Scientist: The target is a SnoaL-like domain-containing protein: MTYLGKPYYPVWLDNLAEDVTLEAAAMDGTAHGAQDVRSIVVTAREVYDDQQFNFAGPAGDHGFVEDYTCEIRGVRTHVIVWVTFNAAGQTQRVVVNHRPRSAVLSFSRLMLEKYSGTALAKHWQGTP

The starting nanobody, numbered sequentially along its chain, is: QLQLVESGGGLVQAGGSMRLSCAASGSVDIFLMGWHRQAPGKQRELVAAITKGGTYYDDSVKGRFTISRDNTKNTVYLQMNSLKVEDTAVYYCARALGSIYFPNYWGQGTQVTVSS

Folding the sequences together gives this model.
Amino acid sequence: MTYLGKPYYPVWLDNLAEDVTLEAAAMDGTAHGAQDVRSIVVTAREVYDDQQFNFAGPAGDHGFVEDYTCEIRGVRTHVIVWVTFNAAGQTQRVVVNHRPRSAVLSFSRLMLEKYSGTALAKHWQGTP
Amino acid sequence: QLQLVESGGGLVQAGGSMRLSCAASGSVDIFLMGWHRQAPGKQRELVAAITKGGTYYDDSVKGRFTISRDNTKNTVYLQMNSLKVEDTAVYYCARALGSIYFPNYWGQGTQVTVSS
């Protein structure tokens, strides 16, 4: 992934609080803990192609927003990521919303396939 | 609130060396720190960063600049060697919690001028 022709890496992903949470439009329930949250974010990014940023930057003293598009299995998808930091500067809360609705549903099914047979499958098993 | 104070800038001849320091107020993890620079008429650009995942250097400074930290002094350094006229800029210390390219906090800047 690049920004202005240079490597881009979300530093917030490398500094997760032990009790970090993740919620998303594509998920049922909340994922808890650094291991599960990292797994979900990394797994999701493996299926993103042609990521293009509209915006990335701070939102107040304790927040960060990413606004980008990507292709997921050939479908142009819009993504908003909202990150909140605790007083120590660790990532405490992550919210990821995809659009349009058809992209959310397709992505959720793809994540179910990837987590099939694991405890994390529970977040993707909702009825389409 | 976090305050970042740069020092060590000034005038240096091409080929010379200079070390910038950035003192961070409060008890912070200085792994999420970086240096940006803004040359006259240009946008502020990332030069180097130190994160928990490692160090980053812009291609224009690789092999010449080194970012380092001293946790006991709450200070981040930029060692600049083999300086070129095109390195002339205001250098800013920054703390980046989300992405190294988009810091949450900035220092006031220190001028570095490289003469031929």

Colleague: Every structure and outcome here comes from computational prediction, not measurement.

Scientist: Say we engineer L32F/G53R into the binder. Gain, loss, or no real change?

Colleague: A predicted gain, making this the running best. In CDR1, F32 keeps leucine's contacts with target V11 and N15 and adds D14. In CDR2, where glycine only grazes target D14, R53 forms a salt bridge with it and hydrogen-bonds to Y9. Either mutation could be responsible.

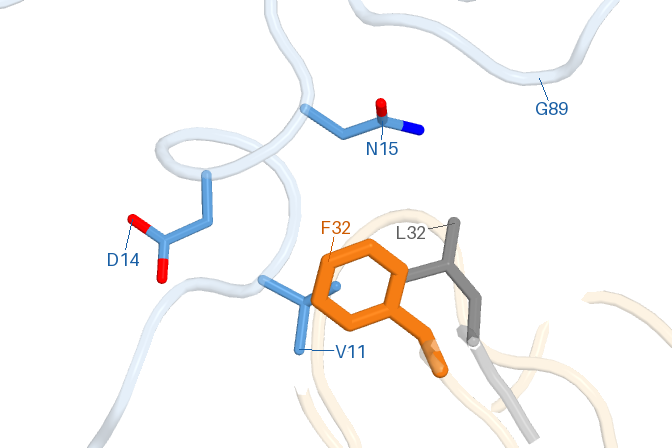
L32F beside target V11, D14 and N15, with the old side chain gray, the new one orange and target residues blue. The close-ups each come from a single predicted structure, whose polar contacts are dashed; the text goes by what most predictions agree on, which may be fewer bonds.

Scientist: Does R53F leave binding unchanged?

Colleague: No, predicted binding goes down. Phenylalanine rests against target D14 but loses the salt bridge and the Y9 contacts, suggesting that this spot suits a charged hydrogen-bond donor.

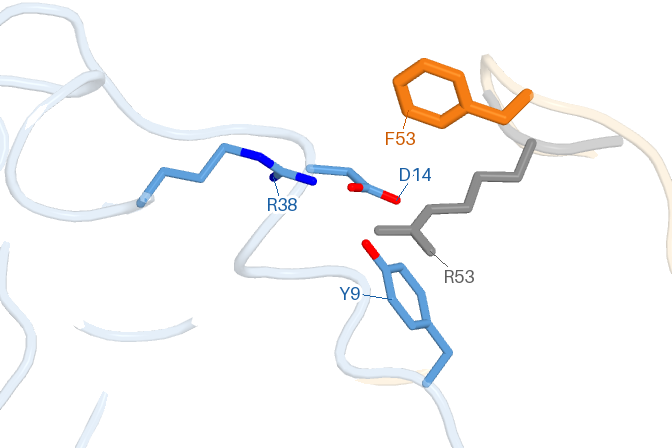
R53F beside target Y9, D14 and R38.

Scientist: Is binding better after F31P, or not?

Colleague: Better in the prediction, so it carries forward. This CDR1 phenylalanine has no stable target contact, and proline only brushes N15. However, binder T51 gains contact with target V11, and binder K52 with D14 and N15. Proline may help indirectly by restricting the loop's shape.

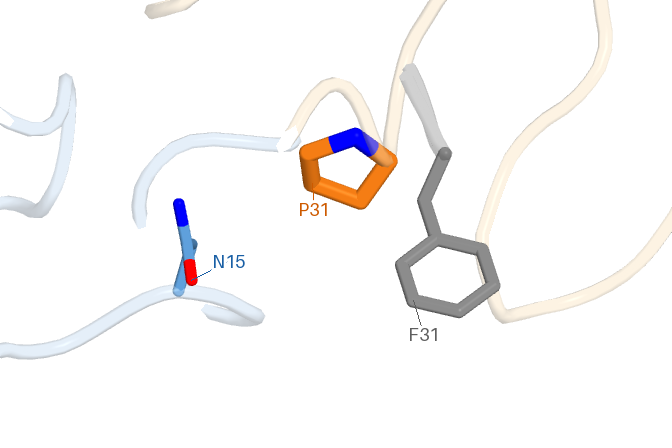
F31P beside target N15.

Scientist: Could you check whether R53M gives the target a stronger partner than the running best?

Colleague: No, a weaker one is predicted. Methionine is long but uncharged, and it loses arginine's salt bridge to target D14 and hydrogen bond to Y9. Length alone seems insufficient.

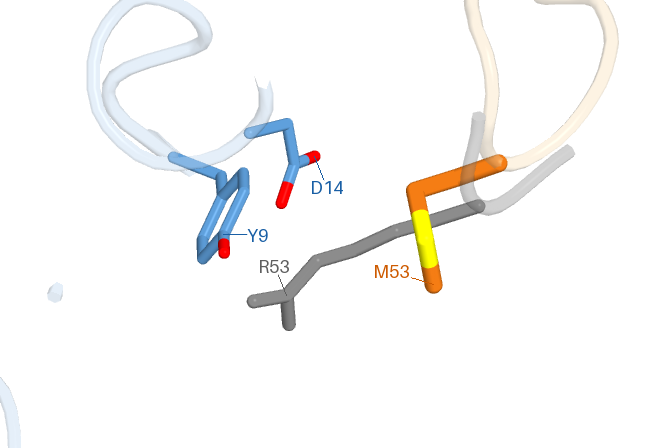
R53M beside target Y9 and D14.

Scientist: Say we introduce L97V/N104L in CDR3. Gain, loss, or no real change?

Colleague: A large predicted loss. V97 retains leucine's contacts with target W12, F85 and G89, while L104 keeps P58 and adds F85, which hardly explains it. Elsewhere, binder K52 loses its bond to target N15, and binder R53 approaches target R38, a possible charge repulsion.

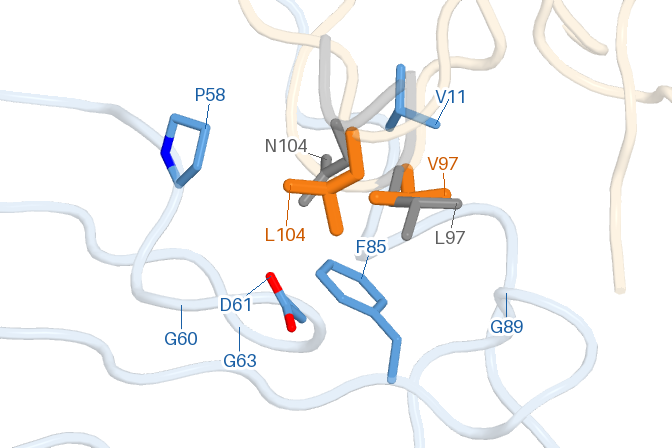
L97V/N104L beside target P58, F85 and G89.

Scientist: Does I100F leave binding unchanged?

Colleague: No, predicted binding drops sharply. This CDR3 isoleucine skims target Y9 and V11, whereas phenylalanine presses against Y9. Binder T51 and K52 lose packing with target V11 and D14, respectively, so the ring may displace CDR2.

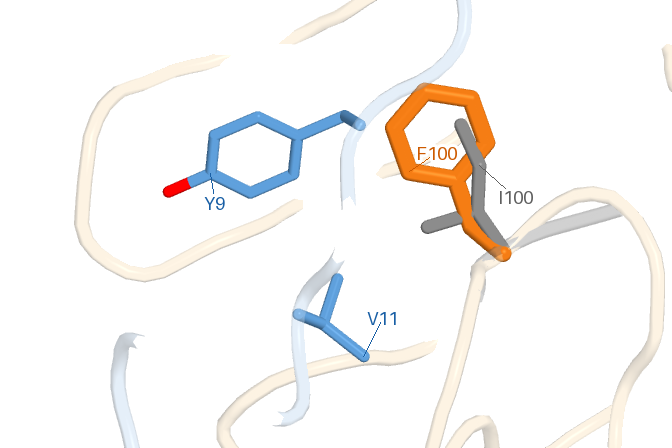
I100F beside target Y9 and V11.

Scientist: Is binding better after F32T/P103A, or not?

Colleague: It's predicted to be worse. The smaller T32 keeps target V11 but no longer reaches D14 or N15, and A103 in CDR3 loses proline's faint contact with target P58. This trial cannot separate their effects.

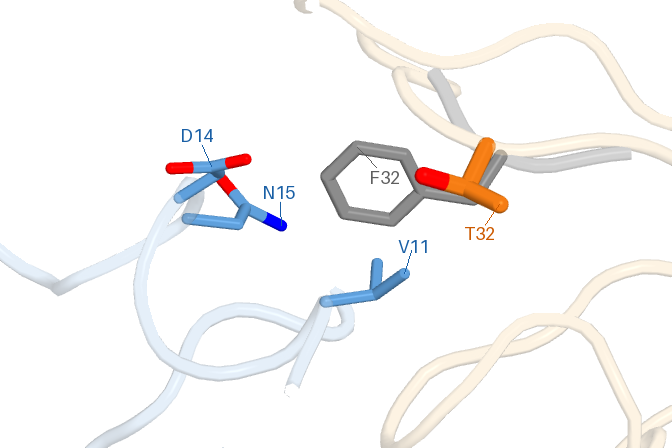
F32T beside target V11, D14 and N15.

Scientist: Does T51N give the target a stronger partner?

Colleague: No, a much weaker one, as modelled. Threonine in CDR2 sits against target Y9 and V11, while asparagine only grazes Y9 and D14. Binder F32 also loses target D14 and N15. Threonine's methyl group probably suits this nonpolar patch better than an amide.

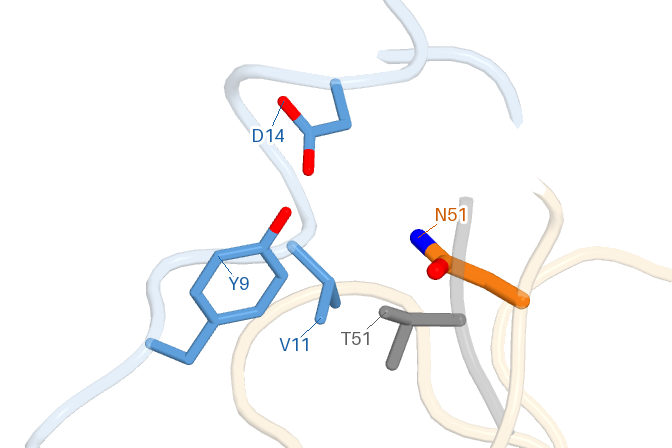
T51N beside target Y9, V11 and D14.

Scientist: Say we make S99I. Gain, loss, or no real change?

Colleague: A large computed loss. Isoleucine keeps serine's contacts with target Y8 and F64 and adds Y9, but binder F102 loses target G57 and binder R53 nears the like-charged target R38. Extra bulk here in CDR3 may shift the surrounding fit.

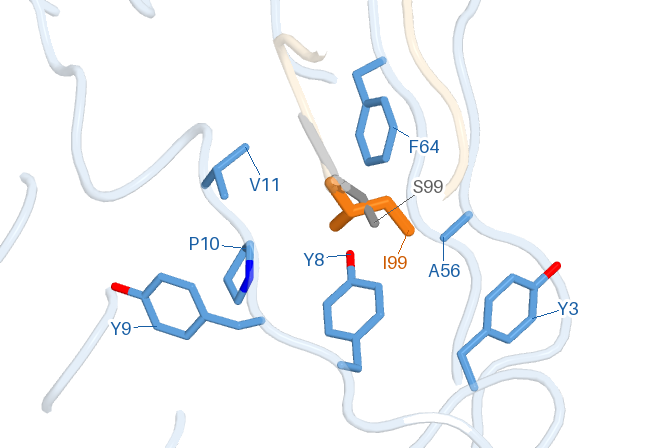
S99I beside target Y8, Y9 and F64.

Scientist: Does T51S/G98Y leave binding unchanged?

Colleague: No, predicted binding falls steeply. In the running best, T51 touches target Y9 and V11, and G98 in CDR3 makes backbone hydrogen bonds with V11 and W12. The mutant cannot be placed reliably, so its contacts are unknown. Tyrosine might obstruct that close backbone approach, though T51S could also contribute.

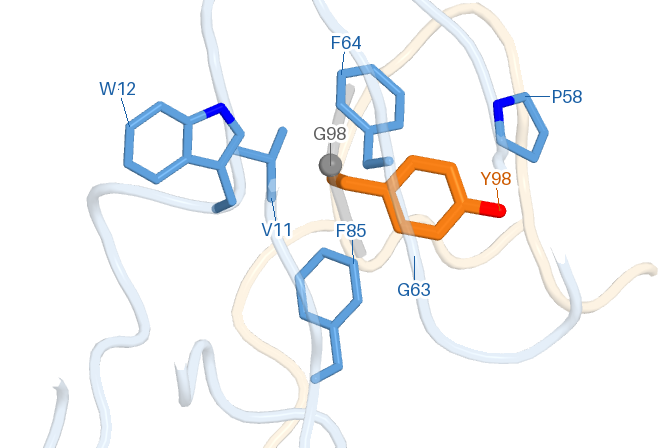
G98Y beside target V11, W12 and F64.

Scientist: Is binding better after F32H/S99G, or not?

Colleague: Worse, by prediction. H32 touches target V11 and hydrogen-bonds to its backbone, but gives up D14 and N15. G99 trades serine's packing against target Y8 and F64 for glancing contacts. Either loss could matter.

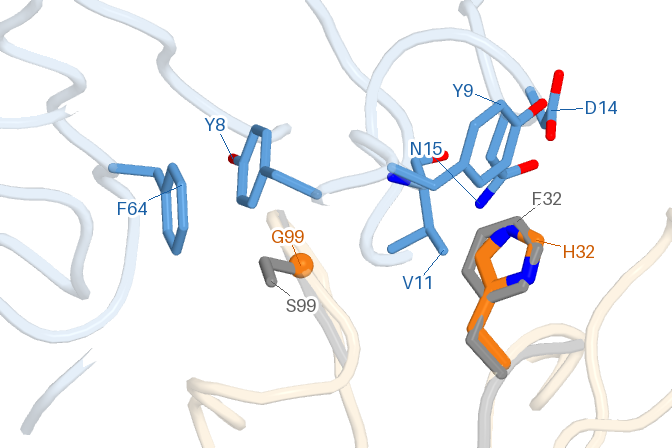
F32H/S99G beside target Y8, V11, D14, N15 and F64.

Scientist: Could you check whether F32L/K52R makes a stronger partner?

Colleague: A much weaker one is expected. R52 preserves lysine's hydrogen bonds to target N15 and the D14 backbone, but both mutated positions stop packing against D14. Those bonds alone appear insufficient.

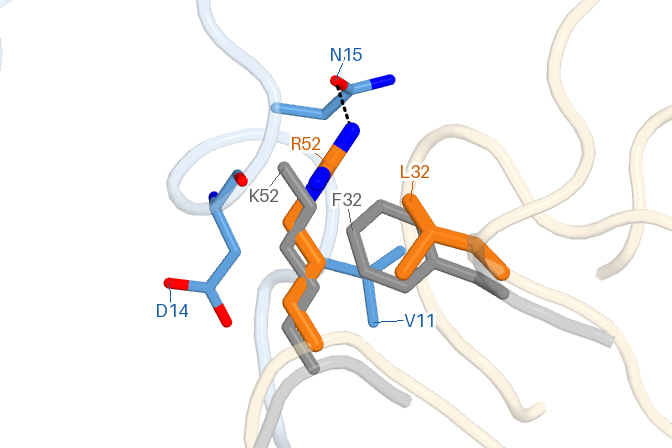
F32L/K52R beside target V11, D14 and N15.

Scientist: Does F32L alone leave binding unchanged?

Colleague: No, predicted binding goes far down. Leucine retains only target V11, losing D14 and N15, and binder T51 and K52 lose packing too. This trial isolates position 32, where the broad ring seems both to cover the target and to support CDR2.

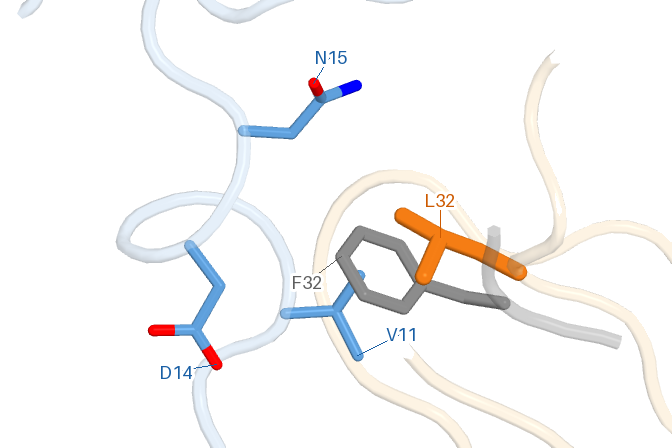
F32L beside target V11, D14 and N15.

Scientist: Say we engineer in T51A/L97I. Gain, loss, or no real change?

Colleague: A large predicted loss. Beforehand, T51 meets target Y9 and V11, and L97 meets F85 and G89. Afterward there is no trustworthy arrangement of the complex, so contacts cannot explain the result.

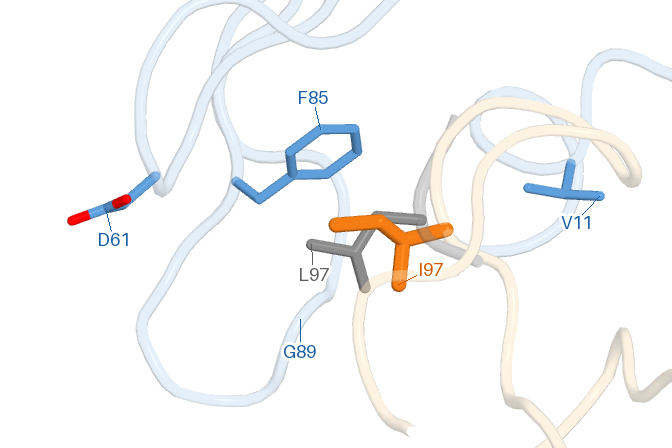
L97I beside target F85 and G89.

Scientist: Does F32L/R95H leave binding unchanged?

Colleague: No, modelled binding drops heavily. L32 again loses target D14 and N15, and H95 in CDR3 loses arginine's hydrogen bond to the target A88 backbone. Since F32L alone is very costly, the effect of R95H remains unclear.

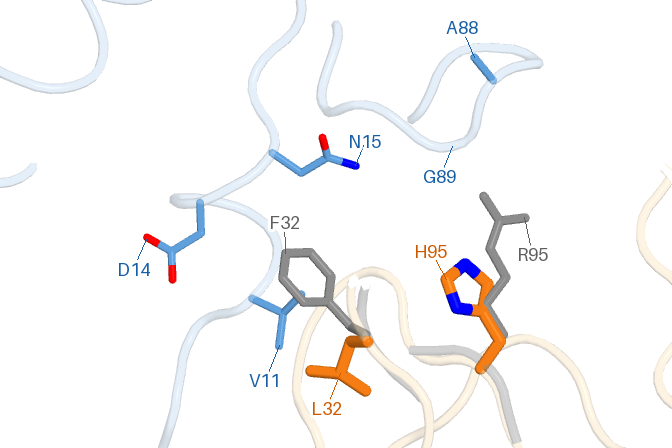
F32L/R95H beside target V11, D14, N15 and A88.

Scientist: Is binding better after Y101E, or not?

Colleague: Better, the prediction says, and it joins the running best. Tyrosine lies against target K6 and P7, bonding to the P7 backbone. Glutamate instead lies against Y8 and Y9, bonding to the Y9 backbone. Binder I100 now pairs backbones with target Y9 and binder Y56 touches it, while binder T51 and R53 let it go. The benefit may come from this rearrangement, as E101 forms no salt bridge.

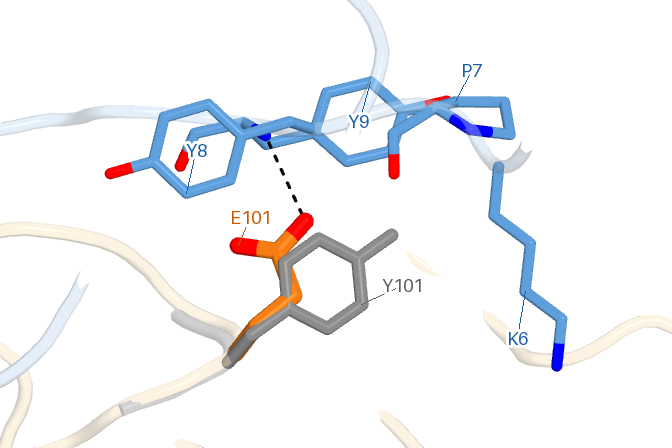
Y101E beside target K6, P7, Y8 and Y9.

Scientist: Does F102L give the target a stronger partner than that?

Colleague: No, a weaker one is predicted. Leucine at this CDR3 position keeps target Y3, A56, G57 and F64 but loses Y8, and binder S99 loses target F64. A ring probably fills this aromatic-rich site better.

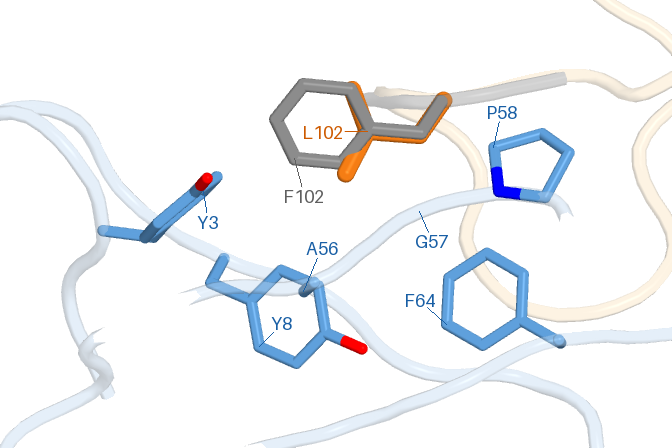
F102L beside target Y3, Y8, A56, G57 and F64.

Scientist: Say we introduce F32G/L97V. Gain, loss, or no real change?

Colleague: A large computed loss. G32 loses target D14 and N15 and scarcely reaches V11. V97 keeps target F85 and gains a backbone bond with W12, but loses G89. Removing the ring is a plausible cause, though neither mutation is isolated.

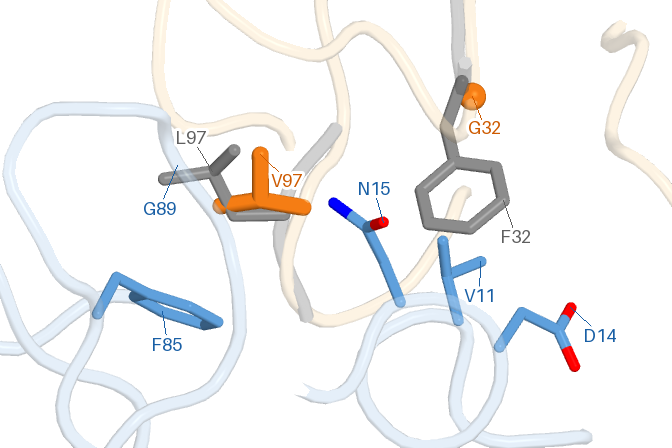
F32G/L97V beside target V11, D14, N15, F85 and G89.

Scientist: Which design is best overall?

Colleague: The one carrying F31P/L32F/G53R/Y101E, predicted to bind far better than the start: QLQLVESGGGLVQAGGSMRLSCAASGSVDIPFMGWHRQAPGKQRELVAAITKRGTYYDDSVKGRFTISRDNTKNTVYLQMNSLKVEDTAVYYCARALGSIEFPNYWGQGTQVTVSS

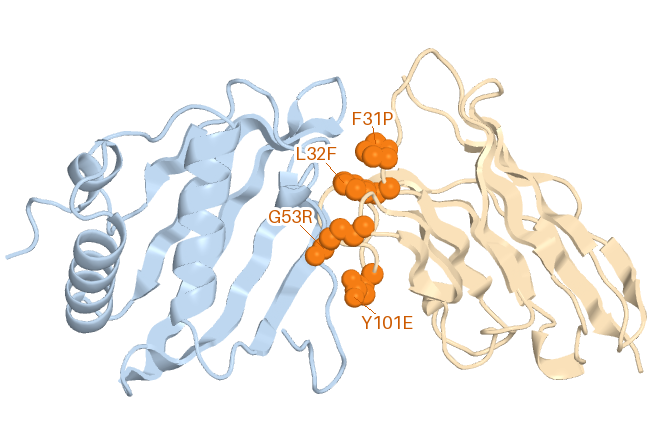
The final complex, with the target pale blue, the binder pale orange and the F31P/L32F/G53R/Y101E side chains as orange spheres.

Scientist: So what does this target want from a binder?

Colleague: Around target V11, D14 and N15, the predictions favor a binder with phenylalanine at 32, threonine at 51 and a salt-bridging arginine at 53, alongside hydrogen bonds from K52 and a proline at 31.

In CDR3, they favor backbone pairing of G98 and I100 with target Y9, V11 and W12, a small serine at 99, glutamate at 101, and phenylalanine at 102 among target Y3, Y8 and F64. Binder L97 covers target F85 and G89, though it and G98 are only changed alongside other mutations.

The predictions argue against shrinking binder residue 32 or 102, putting an uncharged side chain at 53 or an amide at 51, and adding bulk at 99 or 100, even when that bulk creates a new contact.